User: The target is a GNAT superfamily N-acetyltransferase from Actinomycetes, possibly just one domain of it: MRAGLAQCARWNARVRYADGALPAPLVHGLPRNWPHVRAVYERAGFAHVGDTEVILIARVADLPAAEPRPGVTIERTLGECGTRFTVRADTGALGFVEIDTALARPERHARAAGLADIGNLHIDPAQYGTGLEHWLLGQAADWLRLCGVDRLVACESAADSTMFGHLTGAGFGELTRTDRGWEHRPG

The starting design is a 93-residue minibinder: MKKTYILKGFKNGEKIEKTVEAESIEALLEYSENLEEETGEEIHRAEYKNENGKDMVVIENMYNKVDEDGDELDYVLFEVDEDGNLIEVDEED

A model of the two together, with the target as the first chain:
């Protein structure tokens, strides 16, 4: 930490940012349950000025089951942030979820059971209140069950109450909160 | 020698299950690709018993696992342990 600050001073930077990320998969920003690391940041002169994210987790066994839904089809493709499940009606795409399973890579290949994360979840606002997010998460969860994944994590902005509601309504619980965007203020 | 496989997957969000006989896992994968092209049924998992009666599972390579040369595997093979956990194993034969 201090060596990085000295380098920034030599580059004459006015405002310096640290994301707070540590080398831990799926965790972005500084977890609130790591007070010793927070103290290191504060003693180095950083203050949290950015966003707080909520880390949510669910056991896949506790997520919804897939159910039929009239009037829509589901398409599985490769998305930007994982396997993408898109729900479509005659009018077009109504929403999608992307599930990133790369965390089950070689370090964990002795067992299929593992951790995946929601890379993206989007529900057309016109579909709010219809249960589409619950249904879509059930489709993804049944796929994960077949593939031996037992836990699913999501990282959302603490300010996004709609997405928080979608996930907690489907069976996610809060694991921790992380503070991203730390700014060094000299003087 | 043919083995009996229970195939599991989805078509348009609905669970499917089929029992088929195939000479090998590679033949099973070819069957599954043709099935998807013909009917839209997507197979993600196959269950079978090996010659010793051990429960085995074949799962599509959703894990981005690669071989020694860095090429993506077509599938990952597992044994089922006493508690029902999937334990990755190498090719049986």
């Amino acid at each position: 930490m201090r060596a990085g600050l000295a380098q920034c001073a030599r580059w004459n930077a006015r405002v310096r940012y640290a994301d707070g990320a540590l080398p831990a998969p799926l965790v972005h920003g500084l977890p609130r349950n790591w007070p010793h690391v927070r103290a290191v940041y504060e003693r180095a002169g950083f203050a949290h000025v950015g966003d707080t994210e909520v880390i949510l987790i669910a056991r896949v066994a506790d997520l919804p089951a897939a159910e039929p839904r009239p009037g829509v089809t589901i398409e599985r493709t490769l998305g930007e942030c994982g396997t993408r499940f898109t729900v479509r009606a005659d009018t077009g795409a109504l929403g999608f979820v992307e599930i990133d399973t790369a965390l089950a890579r070689p370090e964990r290949h002795a067992r299929a059971a593992g951790l995946a994360d929601i890379g993206n979840l989007h529900i057309d606002p016109a579909q709010y209140g219809t249960g589409l997010e619950h249904w879509l998460l059930g489709q993804a969860a049944d796929w994960l069950r077949l593939c031996g994944v037992d836990r699913l994590v999501a990282c959302e902005s603490a300010a996004d109450s709609t997405m928080f509601g979608h996930l907690t309504g489907a069976g996610f619980g809060e694991l921790t909160r992380t503070d991203r965007g730390w700014e060094h203020r000299p003087g | 020698m043919k083995k009996t496989y229970i195939l599991k997957g989805f078509k348009n969000g609905e669970k499917i299950e089929k029992t088929v006989e195939a000479e090998s896992i590679e033949a099973l994968l070819e069957y599954s690709e043709n099935l998807e092209e013909e009917t839209g049924e997507e197979i993600h998992r196959a269950e079978y018993k090996n010659e010793n009666g051990k429960d085995m599972v074949v799962i599509e390579n959703m894990y981005n696992k690669v071989d020694e040369d860095g090429d993506e595997l077509d599938y990952v093979l597992f044994e089922v342990d006493e508690d029902g956990n999937l334990i990755e194993v190498d090719e049986e034969d």

How does it sit?

Expert: All structures and binding outcomes here are computed, and none has been checked by experiment. The binder's strands lie against a target helix carrying Asp142, Trp143, Leu146 and Cys147. Binder Phe10 touches the first three, His44 meets target Arg76 and Trp143, and Met62 reaches from a loop to target Thr101, Trp143 and Cys147. Salt bridges join binder Lys15 to Asp142, and binder Glu42 and Glu60 to Arg76.

User: What happens with the binder replacements F10M, E14Q, H44F and M62I?

Expert: They bring a large predicted gain, making this mutant the parent sequence. Met10, Phe44 and Ile62 keep their predecessors' partners, all including target Trp143, while Gln14 still only grazes target Pro68. Binder Glu60 loses its hydrogen bond to Trp143. Less polar Phe44 and branched Ile62 may suit that greasy surface better, but no single replacement can be credited.

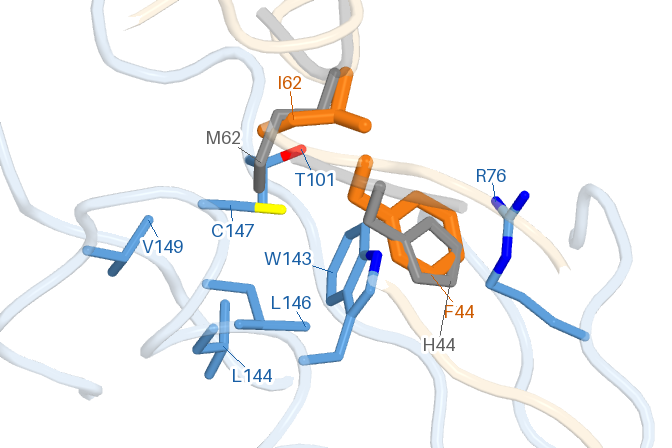
M62I and H44F near target Arg76, Thr101, Trp143 and Cys147, with old side chains gray, new ones orange and target residues blue. In every panel, a dashed line is a polar contact in that particular model; the text follows the consensus of the predictions, so the two can differ.

User: What about F44Y with L86H?

Expert: The result is a large predicted loss, with no reliable placement of the binder. In the parent sequence, Phe44 rests against target Arg76 and Trp143, and Leu86 brushes target Gly148. Both replacements add polar groups that may be costly to bury, and either could be responsible.

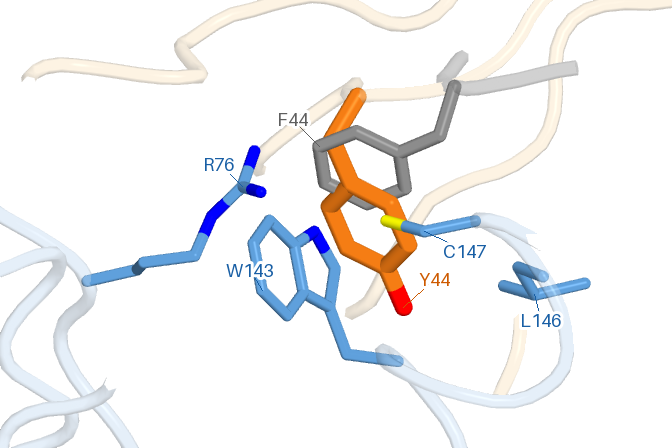
F44Y beside target Arg76, Trp143, Leu146 and Cys147.

User: And F44Y paired with I62M?

Expert: This mutant shows a predicted loss. Tyr44 still meets target Arg76 and Trp143, and Met62 retains the backbone hydrogen bond to Thr101 and the same packing partners. Elsewhere, binder Gly13 loses a backbone hydrogen bond to target Gln139. The contacts at the replaced positions don't explain the decline.

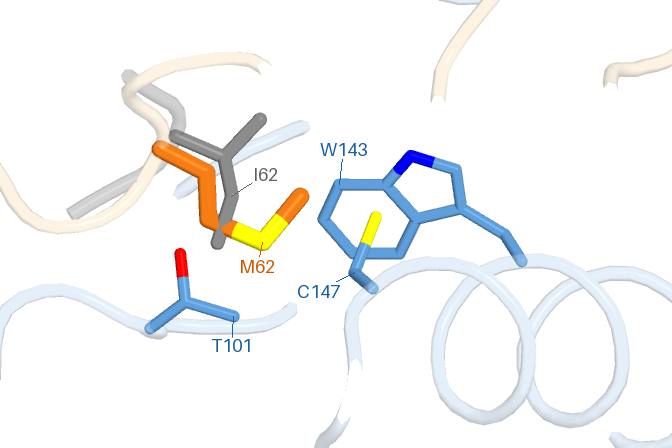
I62M with target Thr101, Trp143 and Cys147.

User: How do K15E and K65V fare?

Expert: They give a large predicted loss, and the docking becomes uncertain. The parent's Lys15 lies against target Asp142, whereas Lys65 hardly reaches target Pro106. A glutamate beside Asp142 would put like charges together, a plausible cause, though Val65 may contribute.

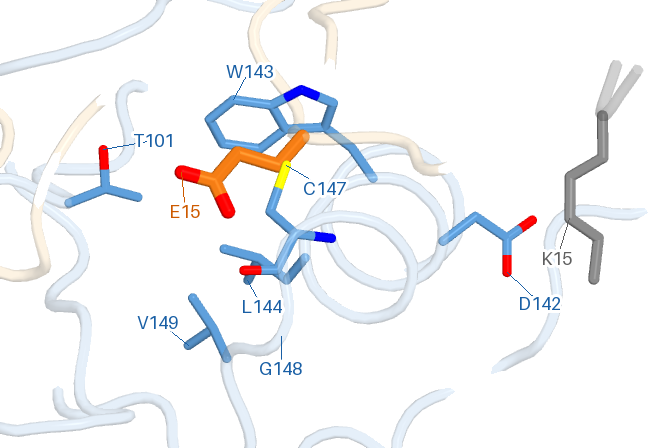
K15E laid onto the parent's pose, near target Asp142 and Trp143.

User: Suppose the replacements are N12H and F44E.

Expert: A large loss is predicted, without a dependable pose. Binder Asn12 normally touches target Thr73 and hydrogen-bonds to the backbone of Ile74, which histidine may not reproduce. Glu44 might pair with target Arg76, but it gives up the ring against Trp143 and brings charge to a largely hydrophobic patch.

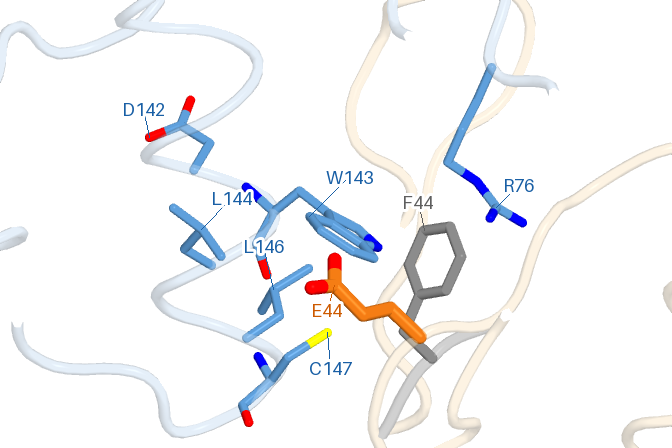
F44E superimposed on the parent's pose, among target Arg76, Trp143 and Leu146.

User: What do Q14E and I59E do?

Expert: They also produce a large predicted loss, leaving no trustworthy binding mode. Position 14 only skims target Pro68, and glutamate is its starting residue. Suspicion therefore leans toward Glu59, which puts a carboxylate where isoleucine covers target Cys147.

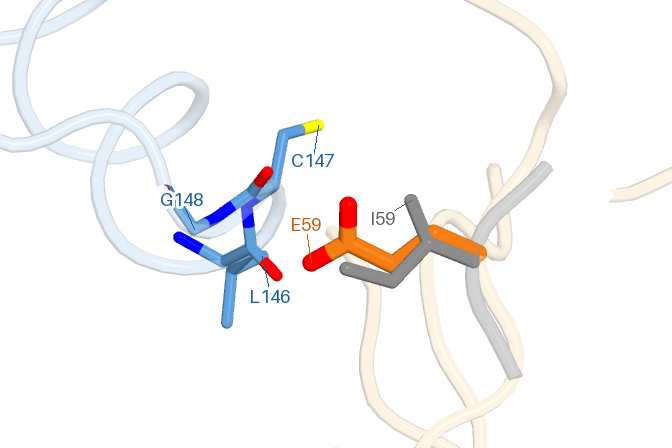
I59E overlaid on the parent's pose, by target Leu146, Cys147 and Gly148.

User: Take M10F, E42D, I62Y and K65D together.

Expert: The predicted loss is large, and the binder shifts. Phe10 holds only target Trp143, where methionine also reaches Asp142 and Leu146. Tyr62 abandons Thr101, Trp143 and Cys147 for a backbone hydrogen bond to target Thr83. Binder Gly13 and Tyr63 lose their hydrogen bonds too.

Asp42 keeps the salt bridge to target Arg76, Asp65 forms new ones with Arg105 and Arg111, and binder Glu88 also pairs with Arg111. These, and wider packing by Phe44, apparently cannot make up for what is lost.

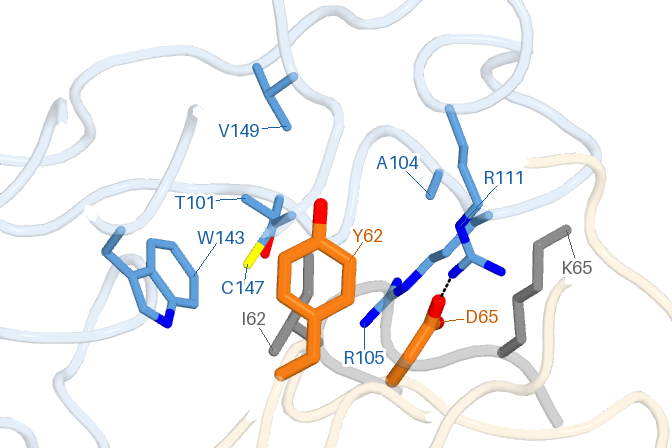
I62Y and K65D with target Thr101, Arg105, Arg111 and Trp143.

User: How about G9E and K15R?

Expert: This pair gives a large predicted loss and no convincing pose. Arginine preserves the positive charge beside target Asp142, so repulsion at position 15 is not the explanation. Binder Gly9 sits at the edge of target Leu146, and a charged side chain there might disturb the strand or its fit. Arginine's bulk could also matter.

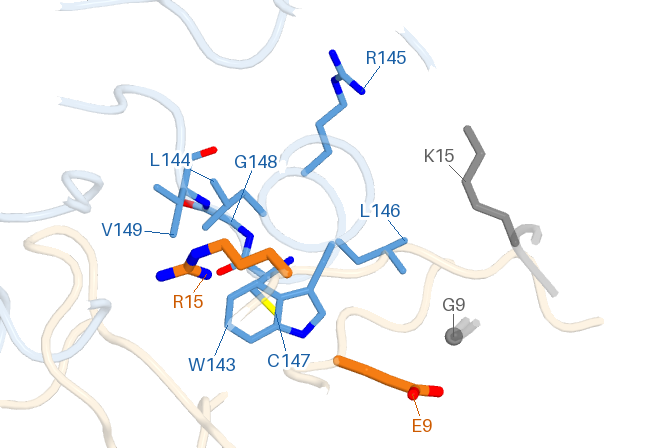
K15R and G9E placed on the parent's pose, near target Arg145 and Leu146.

User: And G9K, K15D, E42D and L86M?

Expert: Again the predicted loss is large, with the binder's position unresolved. Asp15 would face target Asp142, Lys9 adds bulk near Leu146, and Asp42 shortens the reach toward Arg76. Met86 alters only a glancing contact with target Gly148. Their effects cannot be separated.

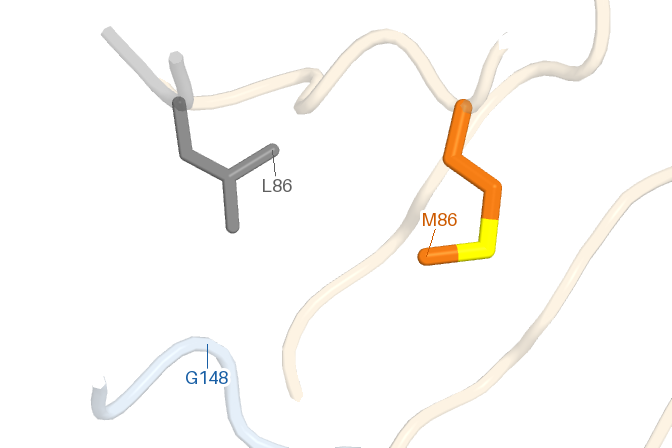
L86M laid onto the parent's pose beside target Gly148.

User: What comes of I62F with K65R?

Expert: Predicted binding is essentially unchanged, so the parent sequence stays. The pose shifts, with Phe62 touching only target Cys147 and giving up Thr101 and Trp143. Arg65 finds no lasting partner, and binder Tyr63 loses its hydrogen bond to the Cys147 backbone. The contacts don't reveal why this costs so little.

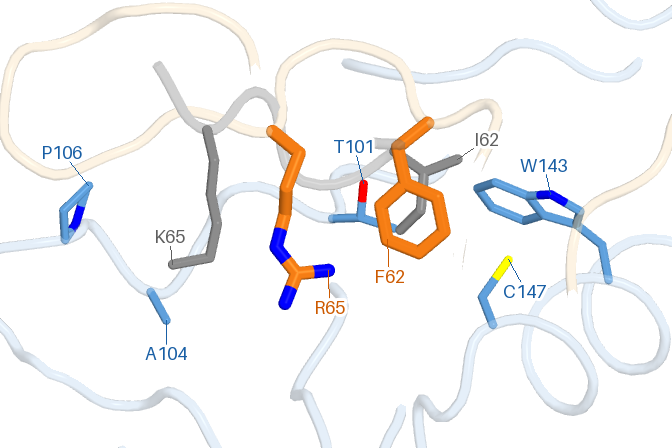
I62F and K65R near target Thr101, Pro106, Trp143 and Cys147.

User: What if F44Y comes with I59V?

Expert: There is no appreciable predicted change, and neither is kept. Tyr44 adds target Leu146 to Arg76 and Trp143, while Val59 still covers Cys147. Binder Gln14 and Tyr63 pick up packing on target Pro68 and Val149 respectively, but Met10 leaves Trp143 and Leu146, perhaps evening things out. Tyrosine can thus be accommodated at 44, at least alongside valine.

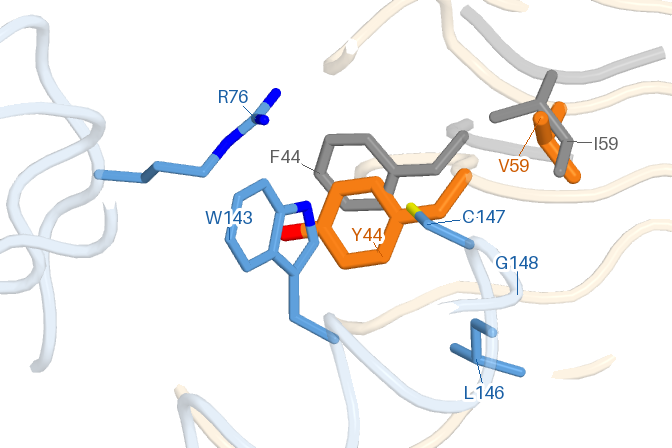
F44Y and I59V against target Arg76, Trp143, Leu146 and Cys147.

User: How does the mutant with F44L and I59L compare?

Expert: It comes out as a predicted loss. Leu44 contacts target Trp143, Leu146 and Cys147 but lets go of Arg76. Leu59 stays on Cys147, and binder Asn12 slips off target Thr73. A flat ring may cover arginine better than leucine does, although the altered branching at 59 could also count.

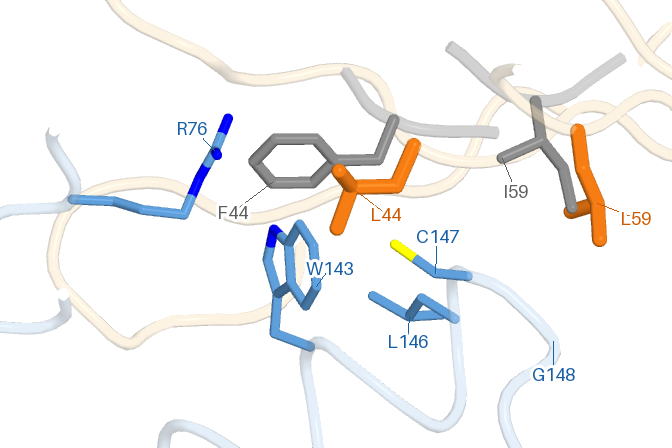
F44L and I59L alongside target Arg76, Trp143, Leu146 and Cys147.

User: What is the effect of K15L and F78Y?

Expert: They yield a predicted gain, and both enter the parent sequence. Like lysine, Leu15 lies against target Asp142, but it also reaches Leu146, extending the hydrophobic contact along the helix. Tyr78 just brushes target Pro106, where phenylalanine has no consistent contact. Leu15 seems the likelier contributor, though it isn't tested alone.

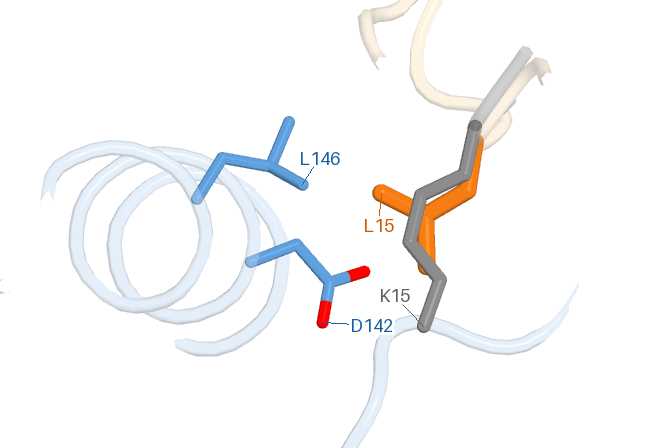
K15L next to target Asp142 and Leu146.

User: And E38S with Y63E?

Expert: A gain is predicted, and both are carried forward. Position 38, in a binder helix, has no stable target contact before or after. Glu63 trades tyrosine's packing on target Ala104 and Pro106, and its hydrogen bond to the Cys147 backbone, for a hydrogen bond to the backbone of Gly114. A carboxylate is a good acceptor for a backbone amide, which may explain the benefit, but an indirect effect of Ser38 remains possible.

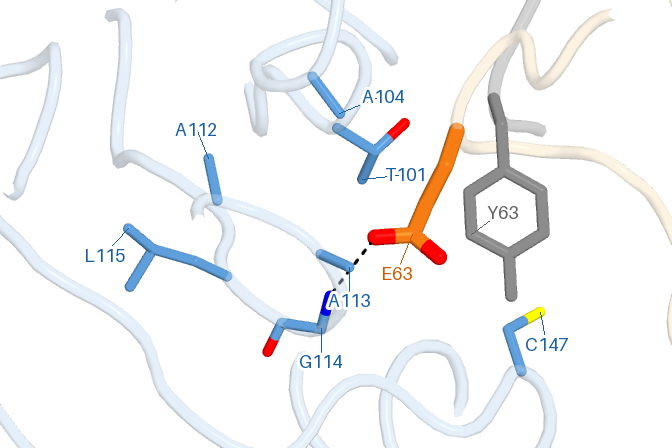
Y63E among target Ala104, Gly114 and Cys147.

User: What about F44Y and R45I?

Expert: The mutant suffers a large predicted loss and has no credible pose. The parent's Phe44 now spans target Arg76, Trp143, Leu146 and Cys147, while Arg45 both leans on Leu146 and hydrogen-bonds to its backbone. Isoleucine's side chain cannot make that bond. Since Tyr44 is tolerated in one mutant, losing Arg45 is a reasonable suspect, though tyrosine may share the blame.

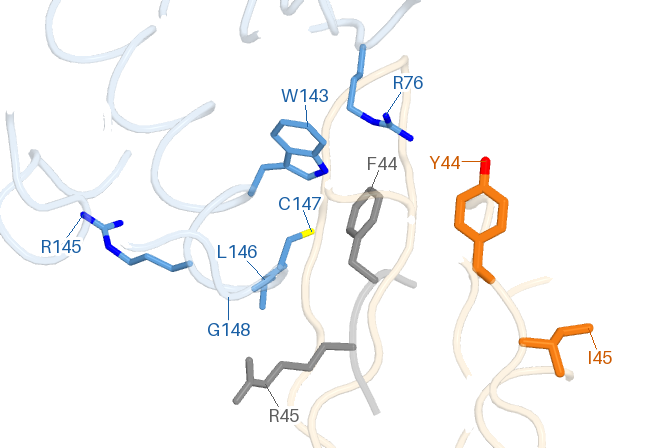
F44Y and R45I overlaid on the parent's pose, near target Arg76, Trp143 and Leu146.

User: Which design is best overall?

Expert: It combines F10M, E14Q, K15L, E38S, H44F, M62I, Y63E and F78Y, for a large predicted gain over the start and a confidently modelled interface.

Its sequence is: MKKTYILKGMKNGQLIEKTVEAESIEALLEYSENLEESTGEEIFRAEYKNENGKDMVVIENIENKVDEDGDELDYVLYEVDEDGNLIEVDEED

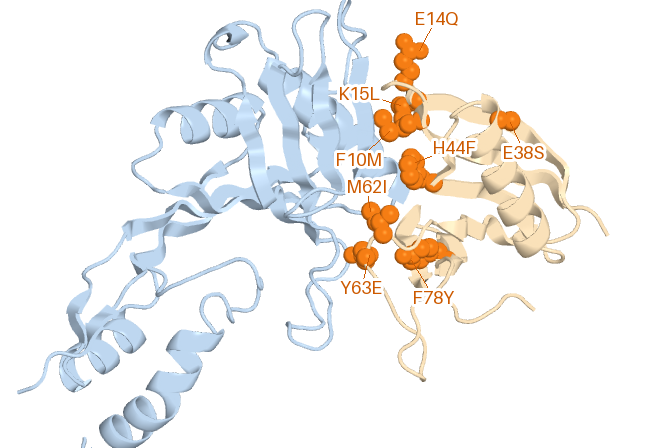
The whole final complex, with the target pale blue, the binder pale orange and side chains that differ from the start as orange spheres.

User: So what does this target want from a binder?

Expert: The predictions favor hydrophobic cover over the target helix around Trp143, Leu146 and Cys147. The binder supplies it with flexible Met10, aliphatic Leu15, aromatic Phe44, and branched Ile59 and Ile62.

Around that core, they favor well-placed polar contacts. Binder Glu42 pairs with target Arg76, Arg45 bonds to the Leu146 backbone, and Glu63 bonds to the Gly114 backbone. The binder's own backbone engages target Gln139 from Gly13 and Thr101 from Ile62.

Because replacements come in groups, the cautions are inferences. The predictions argue against acids at binder positions 15, 44 and 59, charged side chains in place of Gly9, and removal of Arg45. Tyrosine at 44 and aromatic rings at 62 appear only in mutants with no predicted gain, and extra salt bridges at the rim seem a poor exchange for packing on the helix.